Researcher: This site on TPD1 protein homolog 1A-like, from Setaria, sets a strand beside loops that mix acidic and greasy side chains. How does a nanobody repay the cost of stripping water from such a surface?

The target sequence is: MRDVVVTQDEGHRQSNGAKRFAVEVANRGGDAVSGIHLMCGYNFRTVRPVDTDVIVEVGHGNCLLIDGGSIAPGGTVSFGYTSYVRYDMTLLATTYDGGSS

The starting nanobody is: QVQLVESGGGLVQAGGSLRLSCAASGSISSSNPMGWYRQAPGKQRDFLAVIISEDGTVYADSVKGRFTISRDNAKNTAYLQMNSLKVEDTAVYYCAASPKYNKPPDYWGQGTQVTVSS

Predicted starting complex, target first:
Amino acid sequence: MRDVVVTQDEGHRQSNGAKRFAVEVANRGGDAVSGIHLMCGYNFRTVRPVDTDVIVEVGHGNCLLIDGGSIAPGGTVSFGYTSYVRYDMTLLATTYDGGSS
Amino acid sequence: QVQLVESGGGLVQAGGSLRLSCAASGSISSSNPMGWYRQAPGKQRDFLAVIISEDGTVYADSVKGRFTISRDNAKNTAYLQMNSLKVEDTAVYYCAASPKYNKPPDYWGQGTQVTVSS
Repeated sequence: MRDVVVTQDEGHRQSNGAKRFAVEVANRGGDAVSGIHLMCGYNFRTVRPVDTDVIVEVGHGNCLLIDGGSIAPGGTVSFGYTSYVRYDMTLLATTYDGGSS
Repeated sequence: QVQLVESGGGLVQAGGSLRLSCAASGSISSSNPMGWYRQAPGKQRDFLAVIISEDGTVYADSVKGRFTISRDNAKNTAYLQMNSLKVEDTAVYYCAASPKYNKPPDYWGQGTQVTVSS
């Protein structure tokens, strides 16, 4: 089962007018998944840069999650960003490396 | 030169809470992911959680929603807040530090025993 689920919750408006967004990427499958890319929109901009070891724009609306690292079965990556606009953060691509699909 | 020192382990009743601390010294900085693992007798060491930076964390399925990892960069200390503890959480808990999330840990603490009684 290759079932990577992305969810995003929008926080309350901060005093500067921006909002905190919390993103979870869950591997609900039975095998490890790596090389996770999210559709983060063209020109992903935040109030402050998000750590590129967590998420980084690698091309035209394509963001690489956790430097391409693996999420074990049932595991979850959580990250946040602060922005005036919501970015969709939809699953764009994965690399299934379990070898026994 | 680099030390990770765990504290906060002990005996707790099921359903209870415990907070582990891991003080880092030497060349470990806020740019180094810090994580928690555990090992019960006769079992392999299990990954629990890692804080990559203030922006991102990773949790294993077994502890998601019950354990929370955090870090105080001023004190160079990582924490594991453990809630809703179960007897199966009984293990030696280890702190670890790595150069990057996708690299194996370079440094390990000595471990702290957590025992959950029913």

Modeller: By giving the polar groups new partners while covering the greasy ones. Every structure and outcome here is a computed prediction, not a measurement. Numbering runs sequentially along each chain, with no antibody scheme.

Researcher: Every swap is in the binder, judged against the best design so far, the incumbent. Good or bad for binding: arginine in place of Lys100, in CDR3?

Modeller: Very bad, by the prediction. Lys100 forms a salt bridge with target Asp53, whereas the mutant has no reliable docking position. Arginine keeps the charge, so its broader tip may be the difficulty.

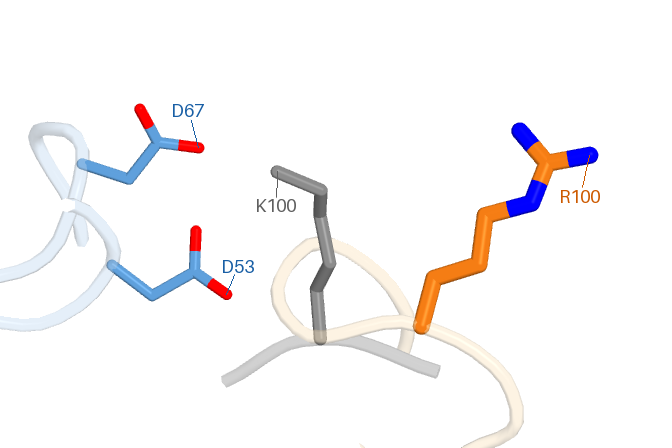
Arginine in place of Lys100 near target Asp53 and Asp67, with the old side chain gray, the new one orange and target residues blue. Only one of the repeated predictions is pictured each time, with dashes for its possible hydrogen bonds; the text goes by what most predictions agree on, which may be fewer bonds.

Researcher: Would phenylalanine in place of Tyr59, in CDR2, together with arginine in place of Lys100, be expected to raise or lower binding?

Modeller: Lower it greatly, most likely. Tyr59 makes a backbone hydrogen bond with target Thr76, which phenylalanine could also make, yet no convincing complex emerges. The arginine does similar harm alone, so this says little about phenylalanine.

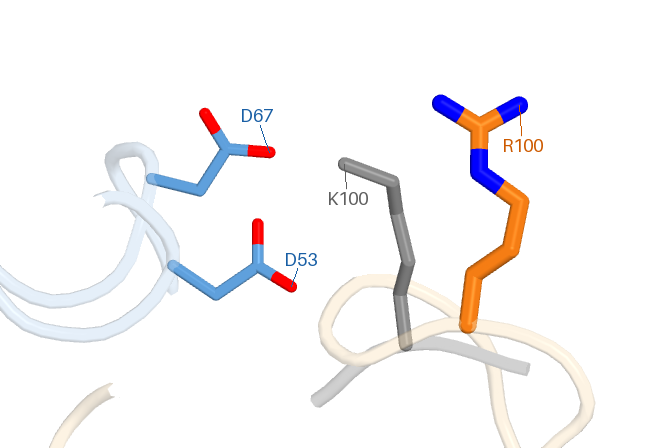
Arginine in place of Lys100, with target Asp53 and Asp67.

Researcher: Does glutamate in place of Asp55, in CDR2, reduce affinity?

Modeller: Yes, predicted affinity falls sharply. Asp55 pairs with target Arg48, rests against target Val50 and Asp51, and hydrogen-bonds to the backbone at target Asp51 and Gly80. The mutant's placement is uncertain. An extra methylene probably pushes the carboxylate out of a close-fitting arrangement.

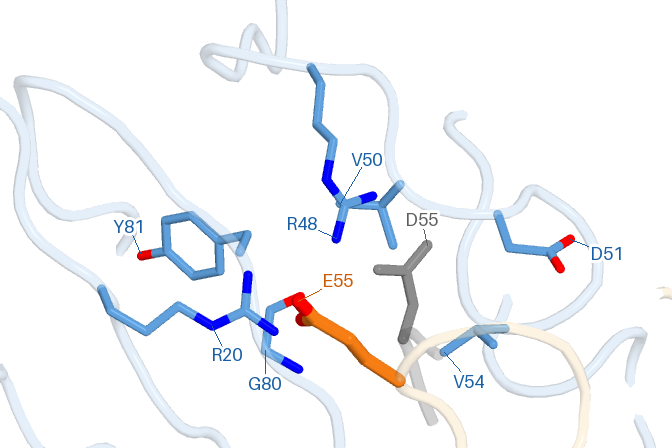
Glutamate in place of Asp55, with target Arg48, Val50, Asp51 and Gly80.

Researcher: Do glycine in place of Tyr59 and glutamate in place of Tyr101, in CDR3, make a better binder?

Modeller: No, a far worse one in the model. Tyr101 covers target Ile66 and Gly69 and hydrogen-bonds to the backbone of target Ser70; the mutant has no dependable fit. Glutamate trades a ring for a negative charge near acidic loops, and glycine may loosen the binder's strand. Either could be responsible.

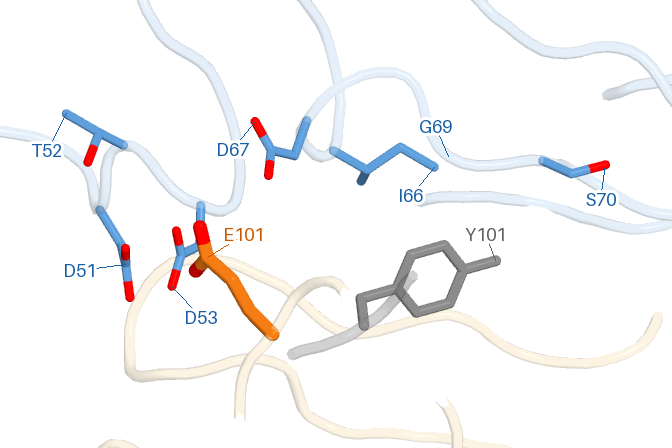
Glutamate in place of Tyr101, with target Asp53, Ile66, Asp67, Gly69 and Ser70.

Researcher: Tell me what threonine in place of Gly56, in CDR2, does to affinity.

Modeller: It lowers predicted affinity steeply. Gly56 only grazes target Val54, Ser78 and Phe79, and with threonine the model cannot settle on a complex. What looks like spare room may be too tight for a branched side chain.

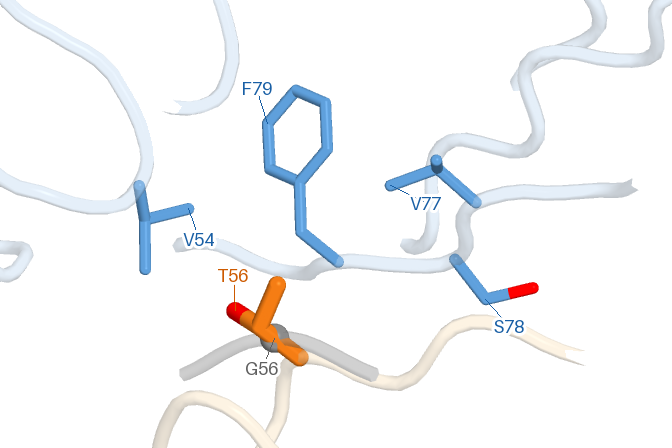
Threonine in place of Gly56, with target Val54, Ser78 and Phe79.

Researcher: Take tyrosine in place of Val58, in CDR2, with arginine in place of Asn102, in CDR3. Which binds more tightly, mutant or incumbent?

Modeller: The incumbent is predicted to, by far. Val58 sits against target Val77, while Asn102 just brushes target Asp67 and Gly69. The mutant cannot be placed with confidence. Both replacements are bigger, so crowding is plausible at either position.

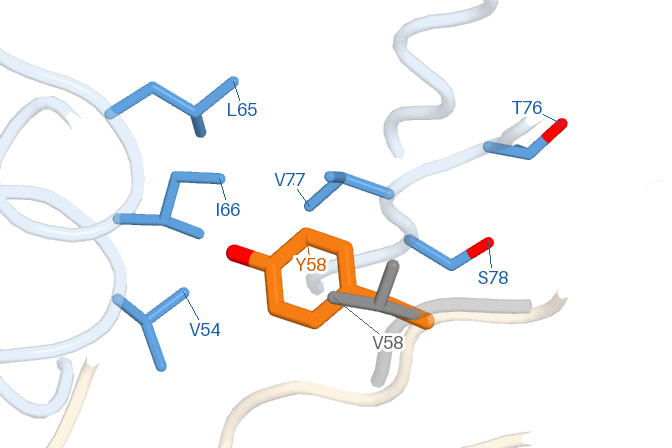
Tyrosine in place of Val58, with target Val54, Ile66 and Val77.

Researcher: Good or bad for binding: tyrosine in place of Ile52, in CDR2, plus serine in place of Gly56?

Modeller: Very bad, as modelled. Ile52 nestles against target Asp53, Val54 and Ile66, with Gly56 also close to target Val54. The mutant yields no trustworthy arrangement. Both swaps add bulk around the same patch, and their effects cannot be separated.

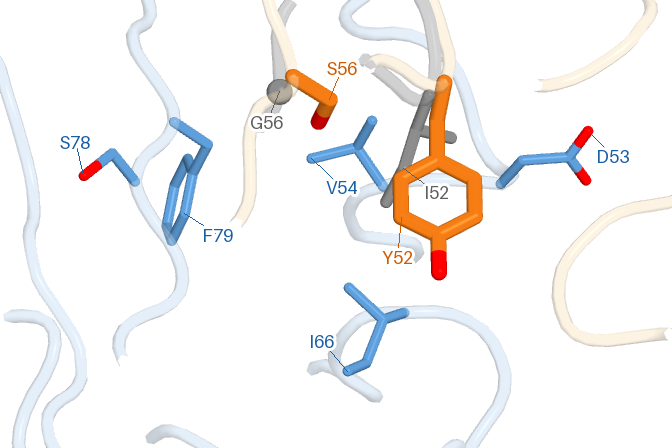
Tyrosine in place of Ile52 and serine in place of Gly56, with target Asp53, Val54, Ile66 and Phe79.

Researcher: Would leucine in place of both Thr57 and Val58, in CDR2, be expected to raise or lower binding?

Modeller: Lower it a great deal, most likely. Thr57 pairs backbone to backbone with target Ser78, next to the contact of Val58 with target Val77. The mutant's docking is unresolved. Losing two beta-branched residues, which favor strands, may unsettle that pairing, or one leucine may simply not fit.

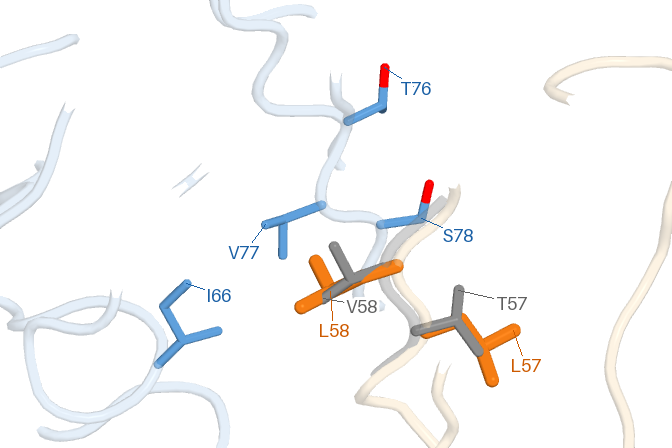
Leucine in place of Thr57 and Val58, with target Thr76, Val77 and Ser78.

Researcher: Does lysine in place of Tyr59 reduce affinity?

Modeller: No, predicted affinity increases, and this mutant becomes the incumbent. Lysine keeps the backbone hydrogen bond with target Thr76, while the binder's framework Lys64 loses its salt bridge with target Glu24. Those contacts don't explain the gain, though a positive charge may suit the neighborhood of that glutamate.

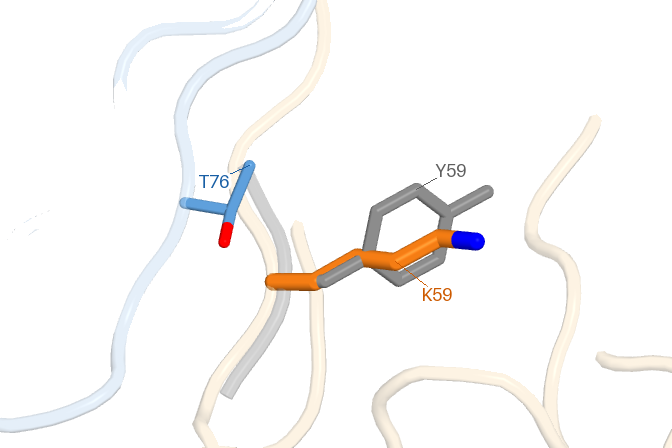
Lysine in place of Tyr59, with target Thr76.

Researcher: Do serine in place of Thr57 and arginine in place of the new Lys59 make a better binder?

Modeller: Yes, the prediction improves, and both swaps carry forward. Ser57 retains the backbone bond with target Ser78. Arg59 retains the one with target Thr76, and now also lies against that residue, forms a salt bridge with target Glu24 and hydrogen-bonds to target Ser78. Arginine's long reach and branched tip suit those contacts, but neither swap appears alone, so the credit stays shared.

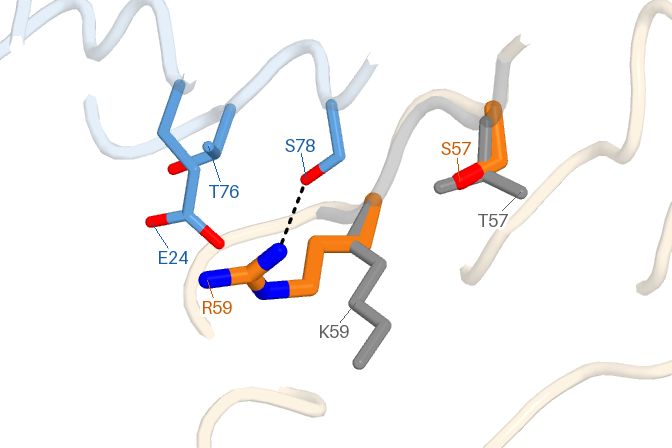
Arginine in place of Lys59 and serine in place of Thr57, with target Glu24, Thr76 and Ser78.

Researcher: Tell me what leucine in place of Gly56 does to affinity.

Modeller: It cuts predicted affinity drastically. Glycine's light touch on target Val54, Ser78 and Phe79 gives way to no credible complex. Leucine suits greasy neighbors chemically, but probably holds the two backbones apart.

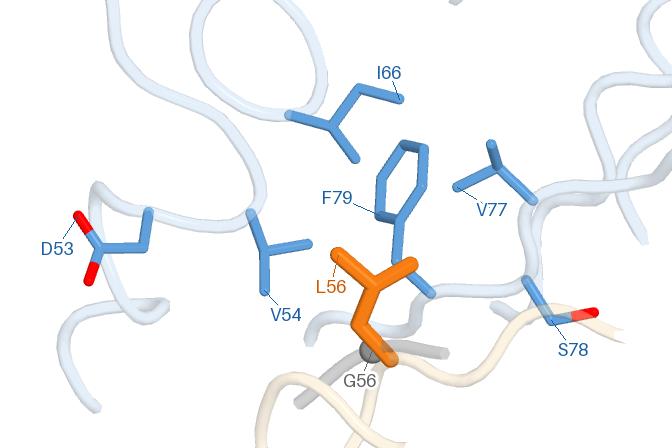
Leucine in place of Gly56, with target Val54, Ser78 and Phe79.

Researcher: With glycine in place of Tyr101, does the mutant or the incumbent bind more tightly?

Modeller: The incumbent, according to the model. The ring's contacts with target Ile66, Gly69 and Ser70 disappear, and glycine instead makes a backbone hydrogen bond to target Asp53. Binder Lys100, which in this incumbent pairs with target Asp67, loses that salt bridge, and binder Asn102 loses its bond to the same residue's backbone. The ring seems to position its neighbors too.

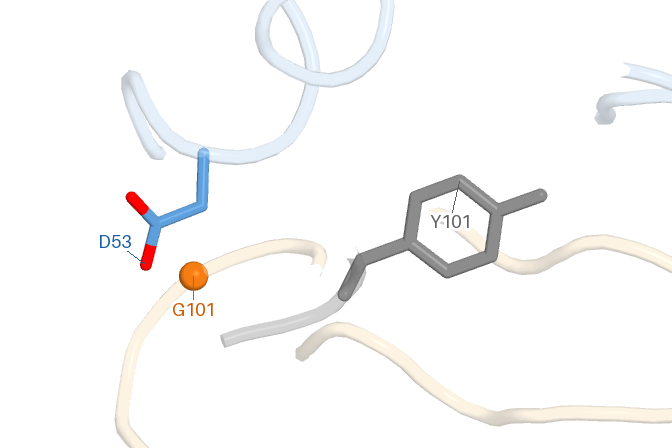
Glycine in place of Tyr101, with target Asp53.

Researcher: Good or bad for binding: phenylalanine in place of Gly56?

Modeller: Very bad, the model says. A ring might in principle stack on target Phe79, which glycine only skims, but no reliable binding geometry appears. Lack of room is again the likely reason.

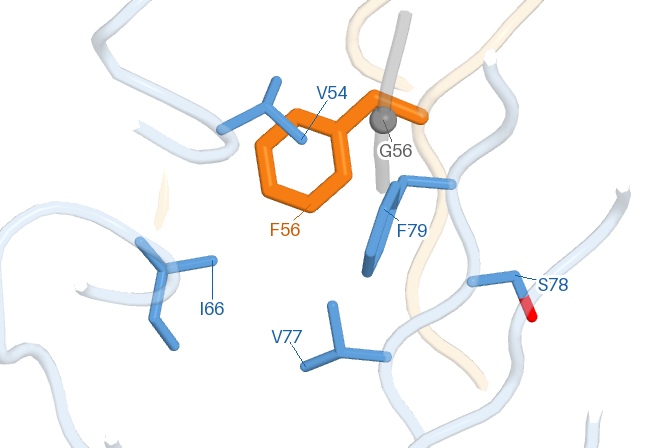
Phenylalanine in place of Gly56, with target Val54, Val77 and Phe79.

Researcher: Would methionine in place of Gly56 be expected to raise or lower binding?

Modeller: Lower it severely, most likely. The close approach to target Val54, Ser78 and Phe79 is replaced by an uncertain placement. Methionine is flexible and unbranched, which suggests the obstacle is volume itself, or a backbone shape that glycine adopts most easily.

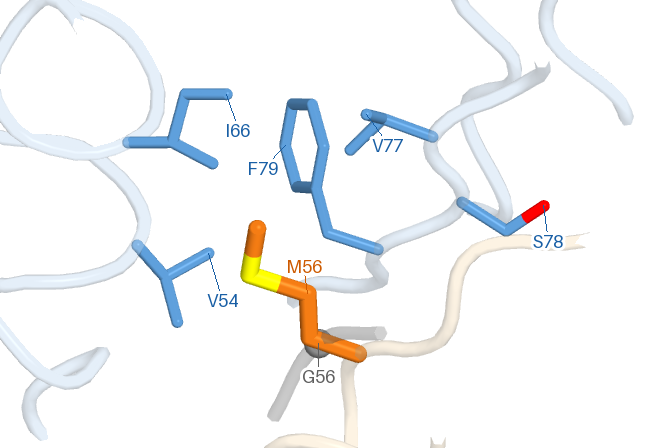
Methionine in place of Gly56, with target Val54, Ser78 and Phe79.

Researcher: Does alanine in place of Gly56, with phenylalanine in place of Tyr101, reduce affinity?

Modeller: Yes, predicted affinity decreases. Ala56 presses on target Val54 and Phe79, and binder Asp55 gains a salt bridge with target Arg20, but binder Ile52 loses contact with target Asp53, Val54 and Ile66. Phe101 keeps target Ile66 while losing target Gly69 and Ser70, hydrogen bond included. The added methyl may displace Ile52, and the missing hydroxyl may loosen CDR3; the blame cannot be divided.

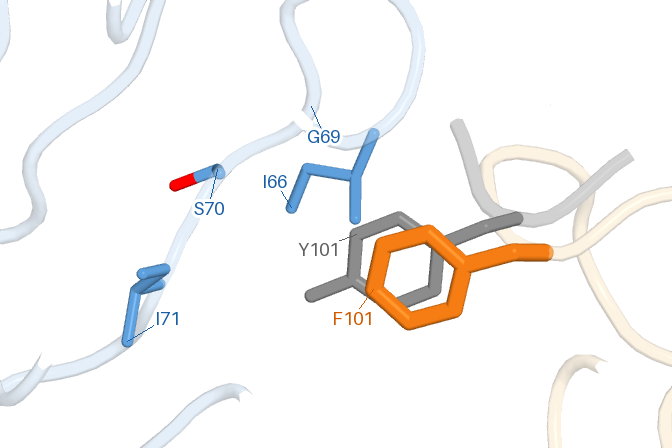
Phenylalanine in place of Tyr101, with target Ile66, Gly69 and Ser70.

Researcher: Does valine in place of Asp55 make a better binder?

Modeller: No, a much worse one is predicted. In the incumbent, Asp55 no longer pairs with target Arg48, but still touches target Val50 and Asp51 and bonds to the backbone at target Asp51 and Gly80. The valine mutant has no well-defined complex. Valine lacks a polar tip and glutamate is longer, so this position seems to need both short reach and hydrogen bonding.

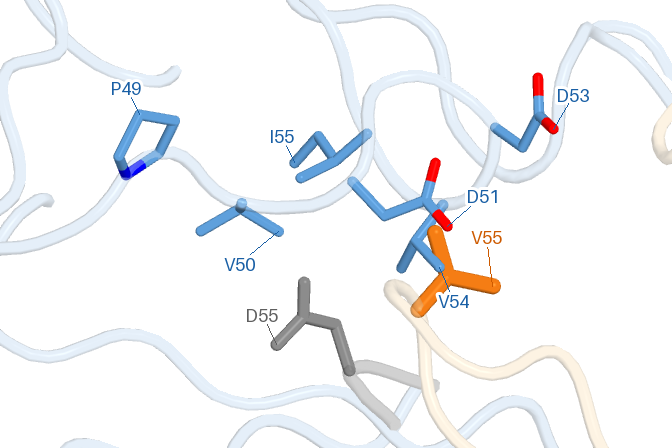
Valine in place of Asp55, with target Val50, Asp51 and Val54.

Researcher: Tell me what histidine in place of Ser53, in CDR2, does to affinity.

Modeller: It lowers predicted affinity greatly. Like serine, histidine touches and hydrogen-bonds to target Asp51. However, binder Asp55 loses both its packing and its hydrogen bond there, while gaining a salt bridge with target Arg20. The larger ring apparently keeps its own contact at a neighbor's expense.

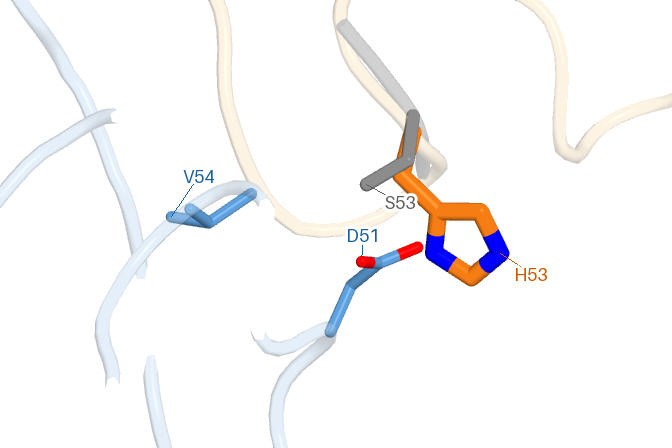
Histidine in place of Ser53, with target Asp51 and Val54.

Researcher: Which design comes out best overall?

Modeller: The one with serine in place of Thr57 and arginine in place of Tyr59. It is predicted to bind far better than the start, with a confidently modelled interface.

Its sequence is: QVQLVESGGGLVQAGGSLRLSCAASGSISSSNPMGWYRQAPGKQRDFLAVIISEDGSVRADSVKGRFTISRDNAKNTAYLQMNSLKVEDTAVYYCAASPKYNKPPDYWGQGTQVTVSS

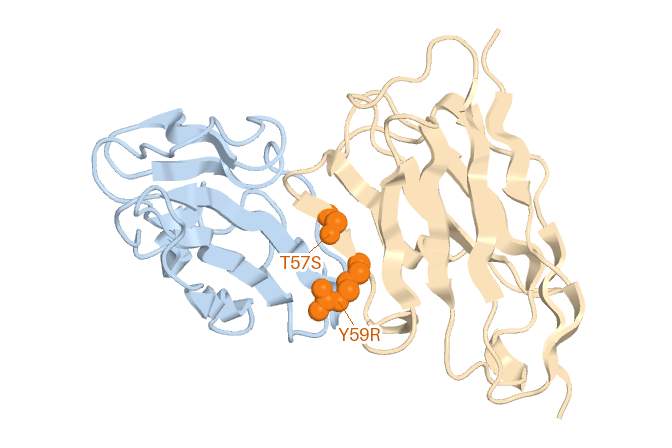
The final complex, with the target pale blue, the binder pale orange and side chains that differ from the start as orange spheres.

Researcher: So what does this target want from a binder?

Modeller: The predictions favor a CDR2 that pairs its backbone with the target's strand: binder positions 55, 57 and 59 meet target Gly80, Ser78 and Thr76. They favor a long positive side chain at binder 59, near target Glu24, with arginine alongside Ser57 faring best. Short polar side chains, binder Ser53 and Asp55, suit target Asp51, while binder Ile52 and Val58 cover target Val54, Ile66 and Val77.

In CDR3, they favor Tyr101 across target Ile66, Gly69 and Ser70, with binder Lys100 and Asn102 holding target Asp67. They argue against replacing binder Gly56, enlarging Ser53 or stripping the ring from Tyr101, and against assuming that equal charge means equal fit at Asp55 or Lys100.